The target is a TauD/TfdA-like domain-containing protein from Gammaproteobacteria, and the sequence here may be just one domain of it. The site lies mostly on loops, with a few residues from adjoining strands.

Target sequence: MDIKKELAENGFVFIPKWKPDCSIKSLAASLGTIVKISSYFNHSMISDVQVIYPKDISFSSNNQYSGKFGLNAFPLHTDLAHWSTPPKYLMLRCVSGYEEVSTKVLPLNLVADLMFDQGLRRAVAKSRGKQSVLLPLLFTNEGENCIRWDSLFLEPVNENAKSIKNLMSDYNFWNMAIDLKLINFGDTLVINNHLNFHARSSVPLELIDRQIERIYFN

Starting nanobody: QVQLVESGGALVQPGGSLRLSCAASGFTEDSRRRRWYRQAPGKEREWVATINYDPDNKAYEDSVKGRFTISRDDARNTVYLQMNSLKPEDTAVYYCAKRNGDGSSSSRKFSWGQGTQVTVSS

Co-folded model of the target and the binder:
Amino acid sequence: MDIKKELAENGFVFIPKWKPDCSIKSLAASLGTIVKISSYFNHSMISDVQVIYPKDISFSSNNQYSGKFGLNAFPLHTDLAHWSTPPKYLMLRCVSGYEEVSTKVLPLNLVADLMFDQGLRRAVAKSRGKQSVLLPLLFTNEGENCIRWDSLFLEPVNENAKSIKNLMSDYNFWNMAIDLKLINFGDTLVINNHLNFHARSSVPLELIDRQIERIYFN
Amino acid sequence: QVQLVESGGALVQPGGSLRLSCAASGFTEDSRRRRWYRQAPGKEREWVATINYDPDNKAYEDSVKGRFTISRDDARNTVYLQMNSLKPEDTAVYYCAKRNGDGSSSSRKFSWGQGTQVTVSS
Repeated sequence: MDIKKELAENGFVFIPKWKPDCSIKSLAASLGTIVKISSYFNHSMISDVQVIYPKDISFSSNNQYSGKFGLNAFPLHTDLAHWSTPPKYLMLRCVSGYEEVSTKVLPLNLVADLMFDQGLRRAVAKSRGKQSVLLPLLFTNEGENCIRWDSLFLEPVNENAKSIKNLMSDYNFWNMAIDLKLINFGDTLVINNHLNFHARSSVPLELIDRQIERIYFN
Repeated sequence: QVQLVESGGALVQPGGSLRLSCAASGFTEDSRRRRWYRQAPGKEREWVATINYDPDNKAYEDSVKGRFTISRDDARNTVYLQMNSLKPEDTAVYYCAKRNGDGSSSSRKFSWGQGTQVTVSS
């Protein structure tokens, strides 16, 4: 399988049990340049390789998806949407998974007409936090239309962005997403974060030991 | 290669307490995540409790919430199930389990201990 070709053609790629003895960092480095998220936050405790496991809302901070959504479904979003230029790629790599939990991927091209009809070209949000900035939901990178959205870190500023927010929580949008299952050790999903939304289905209580690793790269 | 050994099962009166232990050895992978199941006579094995890497990240089946507590001693590589206010319905063989690292649905998804009998009877 030519992973770079699949990413270029499809915007995402799922690789069952990909080189299970290799670290997520070495695999991501083989595809691109690691985004060092730890270097963007002075005095930050954030690692470049993130370990993700389900948490009840009571055990998570409000600045994490688990703190906002807990074991419930994580809505459709793009990662680090509040950055001026979000990372182009994210890699998700299964440590231990379950078929009961889906990672959903929604390519922009499947929903673009609906989003443009709702005013995506004019949609503007502001980043939450002390140094809030205005960010268009549609941006251009390397001559391509790119998308950002995140209900945790972005707040709509205009009616167009409010309409897009409503679409991102719409049951029909959710059902249009492709279901992918990170089950086996080494199952790997690489997503073009500029061209796809992604989400996670709800996690049954008995499966809170689900564990995924994540890294960003360009 | 992973071995899980349960202990602490006993005969106890209703309202009594027991503490089960699950010691783990022979690991090539993280052993901190552990699960308890139980199987009553004539019934299917059912999930009881799970503890994650973060020992405060844990969950319980509804019928045992508030009565059972899962906890961990990392130094001894041992997970415990403290069972209070025991009822006759809690009578079962209790099994400790761990999610295998290979995770294949066509192979052993979990490593299991041999079980320990808990009997709640007057």

Every structure here is predicted, and every verdict on binding is computed from those models rather than measured. Numbering runs sequentially along each chain, without an antibody scheme. Mutations are always in the binder, and each mutant is compared with its parent, the best design so far.

## Mutant 1

T50 in CDR2 hydrogen-bonds to the backbone of target E206 and rests against I208 and D209, while G101 in CDR3 grazes target V95 and F185. What do T50Y and G101H do?

Prediction: Predicted binding is weaker, and the mutant cannot be placed reliably on the target. Tyrosine may be too large for the threonine's niche, though neither mutation is tested alone.

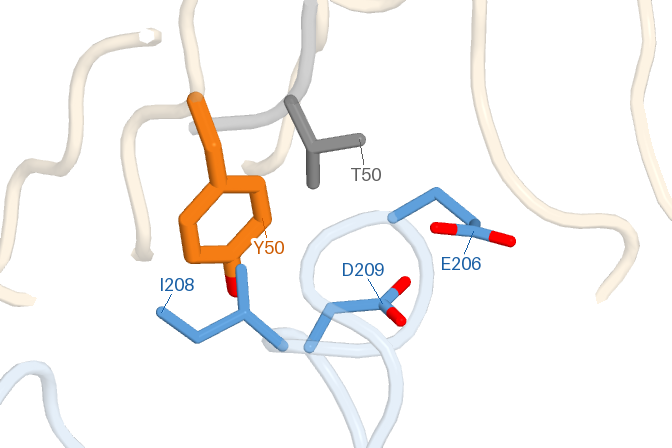
T50Y beside target E206, I208 and D209, with the old side chain gray, the new one orange and target residues blue. Dashes in these pictures mark polar contacts in a single prediction; some don't hold up in repeat predictions, and the text doesn't count them.

## Mutant 2

In CDR1, R33 hydrogen-bonds to target S96 and the D209 backbone, while R35 forms a salt bridge with target D209 and bonds to the E206 backbone. The backbone of S104 in CDR3 bonds to target N184. How do R33Y, R35T and S104G fare?

Prediction: The mutant comes out behind in the prediction, with no dependable binding geometry. Removing two positive charges beside an acidic loop is a plausible cause.

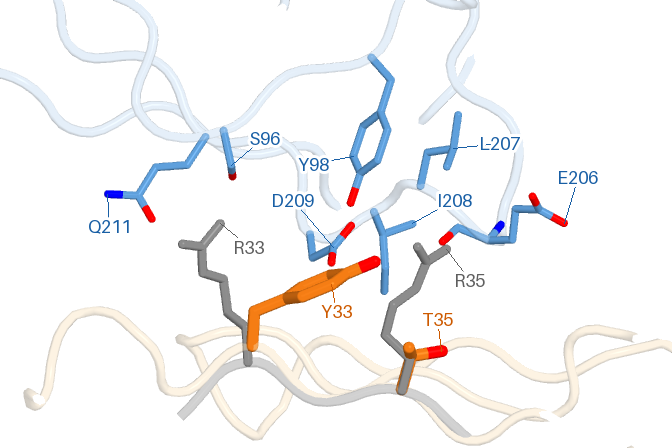
R33Y and R35T, overlaid on the parent's pose, near target S96, E206 and D209.

## Mutant 3

N52 in CDR2 touches target Y53 and D209 and hydrogen-bonds to the I208 backbone. K109 in CDR3 lies against target Y98. What follows from N52W with K109Y?

Prediction: A predicted loss, and the complex becomes uncertain. Tryptophan may crowd the space that asparagine fits, but K109Y could also contribute.

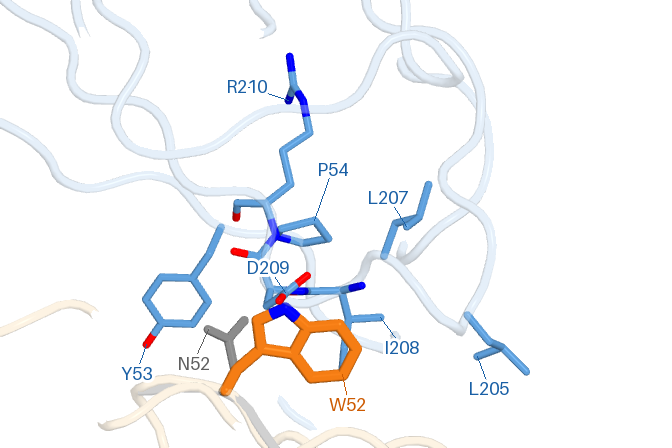
N52W, overlaid on the parent's pose, near target Y53, I208 and D209.

## Mutant 4

D102 in CDR3 only brushes target N184. Does D102Y help or hurt?

Prediction: Predicted affinity is lower, so the starting design remains the parent. No reliable pose emerges, and the aspartate's faint contact does not explain why.

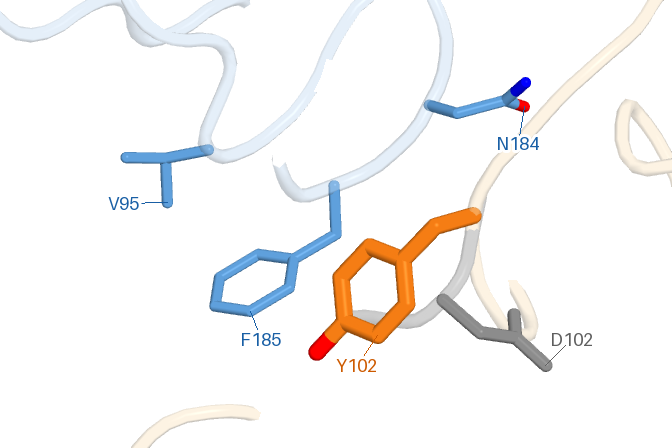
D102Y with target V95, N184 and F185.

## Mutant 5

The binder's Y53, in CDR2, leans on target Q211, and G101 scarcely reaches target V95 and F185. What happens with Y53W and G101L?

Prediction: A predicted gain, and both mutations are carried forward. W53 keeps the contact with target Q211 and adds a hydrogen bond to it, while L101 settles against target F185. Further hydrogen bonds join binder R33, Y37 and D54 to target Q211, E206 and Y53, respectively. These bonds and leucine's hydrophobic contact may both help, but the mutations cannot be credited separately.

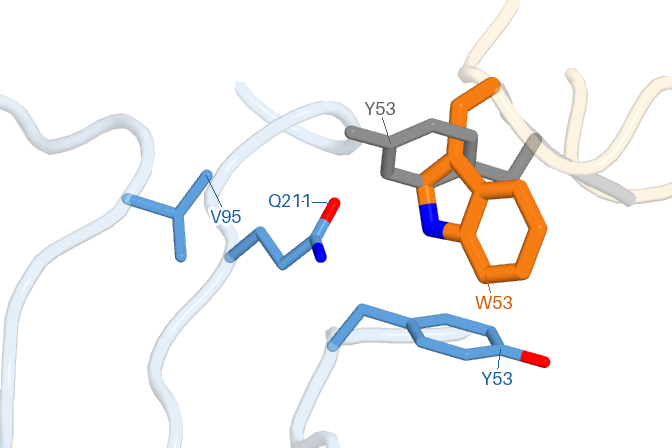
Binder Y53W with target Y53, V95 and Q211.

## Mutant 6

In this parent, K109 makes no lasting contact with the target. Does K109R, which keeps the charge, matter?

Prediction: Predicted binding is much stronger, and this mutant becomes the parent. R109 lies against target Y98 and forms a salt bridge with E100, although binder N57 loses touch with target Y53. Arginine's longer reach and flat, charged tip probably let it engage both the ring and the acid.

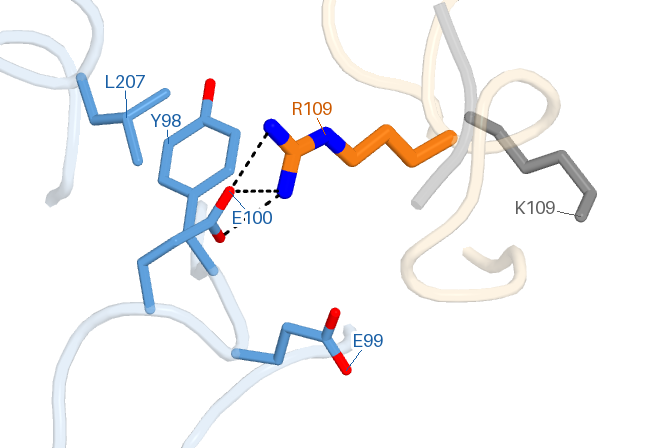
K109R with target Y98, E99 and E100.

## Mutant 7

N57 in CDR2 hydrogen-bonds to the backbone of target P54 and touches K55 and I208. Neither E29 in CDR1 nor S104 holds a steady contact in this parent. How do E29F, N57I and S104G compare?

Prediction: Together they give a predicted loss. I57 meets target Y53, K55 and I208 but lacks the hydrogen bond, the G104 backbone bonds to target N184, and F29 finds no stable partner. The contacts do not settle which mutation is responsible.

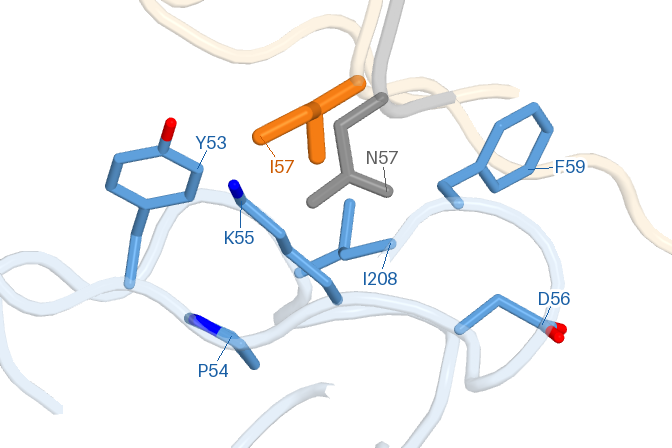
N57I with target Y53, P54, K55 and I208.

## Mutant 8

D102 now forms a salt bridge with target K17 and a hydrogen bond with N184, while N57 bonds to the target's P54 backbone. What does pairing N57I with D102Y do?

Prediction: Predicted affinity is about the same, and the parent stays. I57 again touches target Y53, K55 and I208, Y102 rests on target K17, N184 and F185, and W53 loses its packing against target Q211. New nonpolar contact may offset the lost polar bonds.

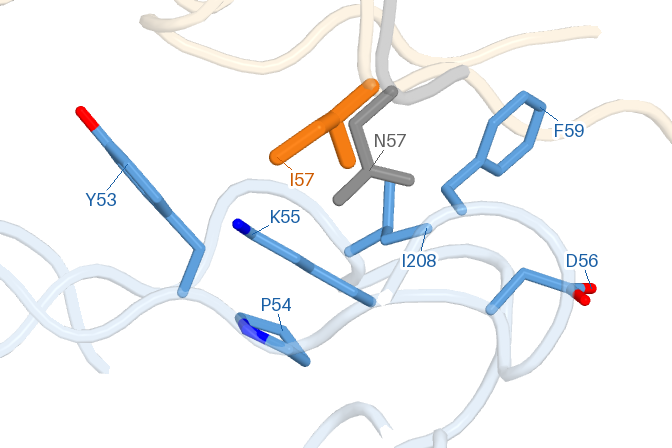
N57I among target Y53, K55, F59 and I208.

## Mutant 9

A59 in CDR2 sits against the hydrophobic target residues L205 and I208. What is the effect of A59L?

Prediction: A large predicted loss, leaving no trustworthy model of the complex. Alanine probably fills the available space already, so leucine cannot fit despite its suitable chemistry.

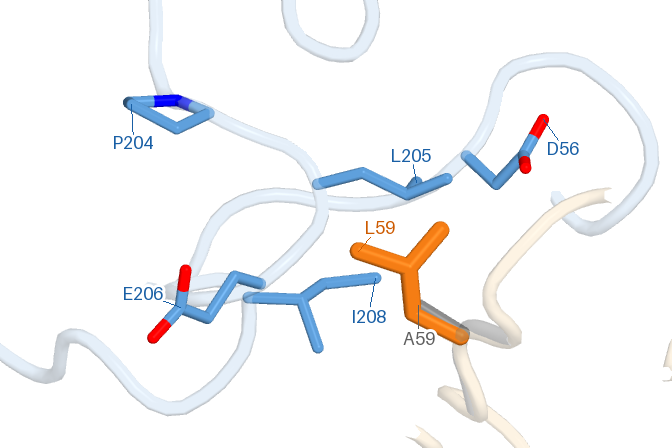
A59L, overlaid on the parent's pose, near target L205 and I208.

## Mutant 10

R33 touches target S96 and D209 and hydrogen-bonds to Q211. N52 bonds to the backbones of target P54 and I208 and also touches D209. Where do R33Q and N52K leave the design?

Prediction: It comes out far behind in the prediction, and its placement is uncertain. Glutamine may miss arginine's contacts, lysine may be too long for position 52, or both.

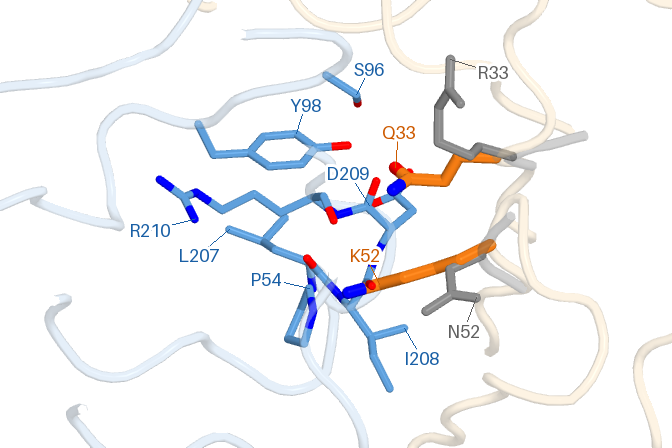
R33Q and N52K, overlaid on the parent's pose, near target P54, S96, I208 and D209.

## Mutant 11

T50 bonds to the target's E206 backbone, and its neighbor I51 skims target D209. R99 in CDR3 bonds to the backbones of target G97 and I183 and lies along Y98. What comes of T50W, I51H and R99N?

Prediction: Predicted affinity is far lower, with no convincing pose. Bulk at position 50 is again a suspect, and asparagine is probably too short to replace R99.

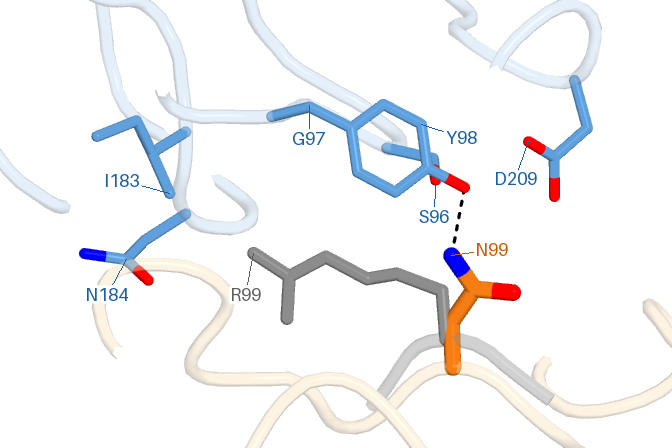
R99N with target G97, Y98 and I183.

## Mutant 12

S104 has no regular partner on the target. What does S104G do alone?

Prediction: Predicted binding is essentially unchanged, so the parent is kept. The G104 backbone gains a hydrogen bond to target N184 as binder G103 loses one, which looks like an even trade. N57 also regains contact with target Y53.

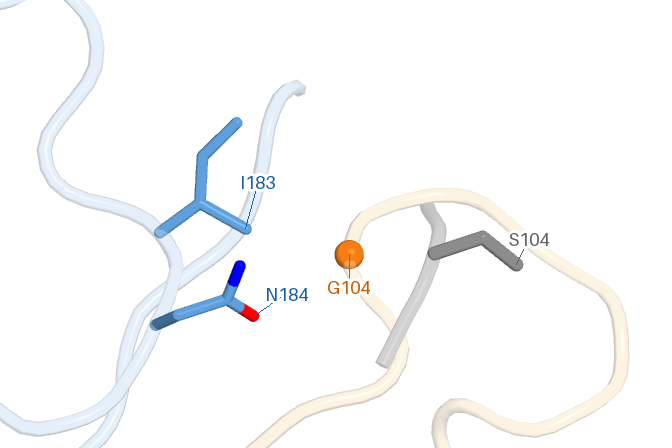
S104G with target I183 and N184.

## Mutant 13

R35 pairs with target D209 and hydrogen-bonds to Y98 and the E206 backbone, while A59 nestles against target L205 and I208. How does R35M with A59L perform?

Prediction: The predicted loss is large, and no binding mode can be trusted. A59L does similar damage alone, so the cost of removing the R35 salt bridge remains unknown.

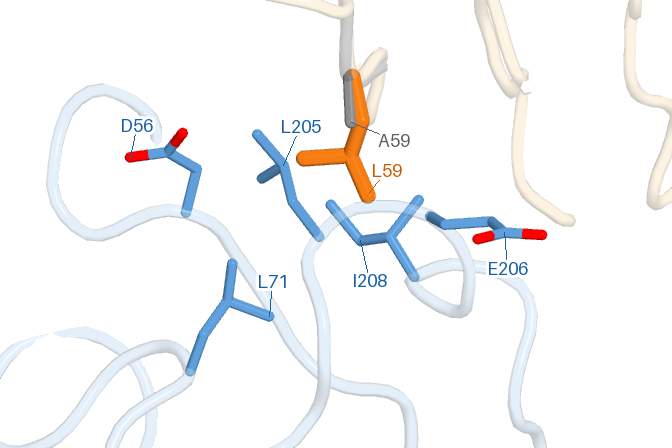
A59L, overlaid on the parent's pose, beside target L205, E206 and I208.

## Mutant 14

N57 bonds to the target's P54 backbone and contacts K55 and I208. The backbone of G103 in CDR3 bonds to target N184. What results from N57S and G103T?

Prediction: Predicted binding is much weaker. S57 touches only target Y53, and T103 holds no steady contact. Binder R33 and D54 also lose their packing on target S96 and Y53, respectively. Serine may be too short, and threonine may restrict a turn that glycine allows.

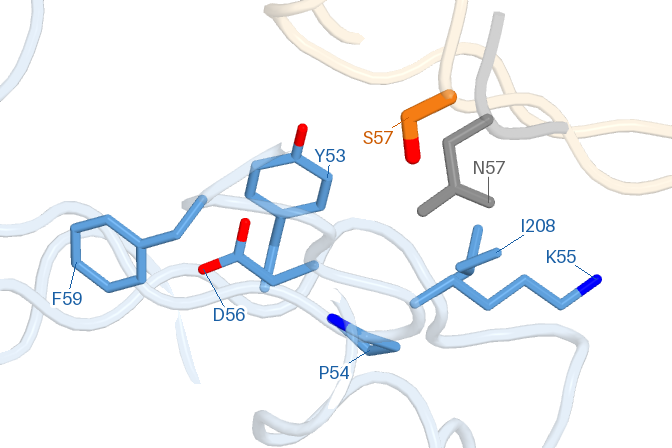
N57S with target Y53, P54, K55 and I208.

## Mutant 15

D102 forms a salt bridge with target K17 and bonds to N184, while R109 pairs with target E100 and lies on Y98. What do D102S and R109Y bring?

Prediction: A large predicted loss. S102 merely grazes target N184, while Y109 contacts target Y98 and I183 and bonds to the E99 backbone. R35 gains a salt bridge with target E206, but R33 and N57 lose contact with target S96 and K55, respectively. Giving up both original charge pairs probably outweighs the additions.

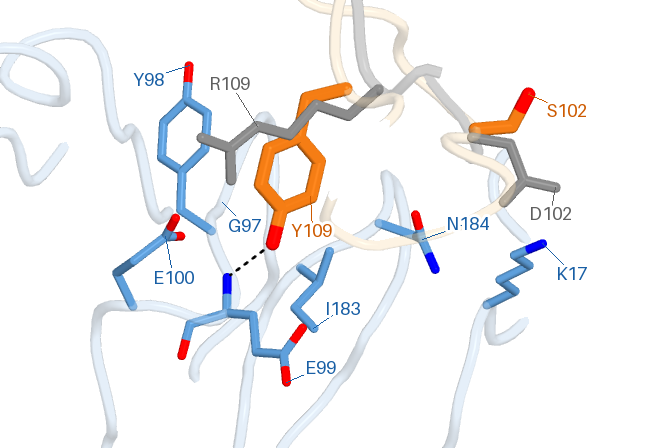
D102S and R109Y with target K17, Y98, E100 and N184.

## Mutant 16

N52 bonds to the backbones of target P54 and I208, D102 engages target K17 and N184, and S104 lacks a steady partner. How do N52G, D102Y and S104G fare together?

Prediction: The mutant comes out ahead in the prediction, and all three mutations are kept. G52 just brushes target D209, Y102 lies against target K17 and F185, and the G104 backbone bonds to target N184. N57 trades contact with target K55 for target Y53. Glycine may let the loops settle while tyrosine adds packing, but no single mutation can claim the gain.

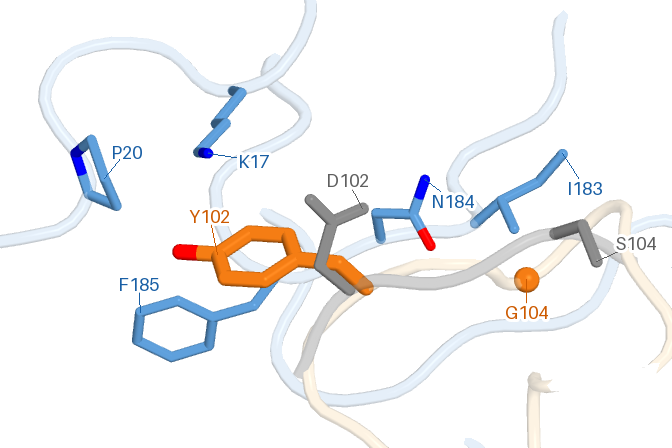
D102Y and S104G with target K17, N184 and F185.

## The resulting design

Mutant 16 is the best design overall, with far stronger predicted binding than the start and a confidently modelled interface. It carries N52G, Y53W, G101L, D102Y, S104G and K109R.

Final sequence: QVQLVESGGALVQPGGSLRLSCAASGFTEDSRRRRWYRQAPGKEREWVATIGWDPDNKAYEDSVKGRFTISRDDARNTVYLQMNSLKPEDTAVYYCAKRNLYGGSSSRRFSWGQGTQVTVSS

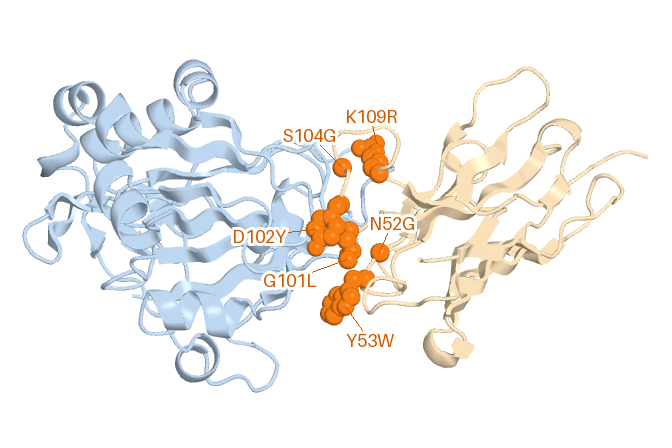
The whole final complex, with the target pale blue, the binder pale orange and side chains that differ from the start as orange spheres.

## What this target wants

The predictions favor arginines at the center of the interface. R33 and R35 flank target D209, R99 bonds to the target backbone at G97 and I183, and R109 spans target Y98 and E100. The evidence is clearest at position 109, where arginine far outperforms lysine.

Along target L205 to D209, the models favor a close fit from small T50 and A59, supported by framework Y37 and W47. Larger side chains suit other spots: W53 against target V51, Y53 and Q211, and L101 and Y102 against target F185. Y102 depends on context, losing in the starting design but fitting into later combinations. N57 supplies hydrogen bonds to the target backbone, and glycines 103 and 104 offer their own backbones to target N184.

The predictions argue most directly against enlarging A59. On the weaker evidence of combined mutations, they also disfavor bulky residues at 50 and 52, replacing the interface arginines, and shortening N57 while adding a side chain at 103.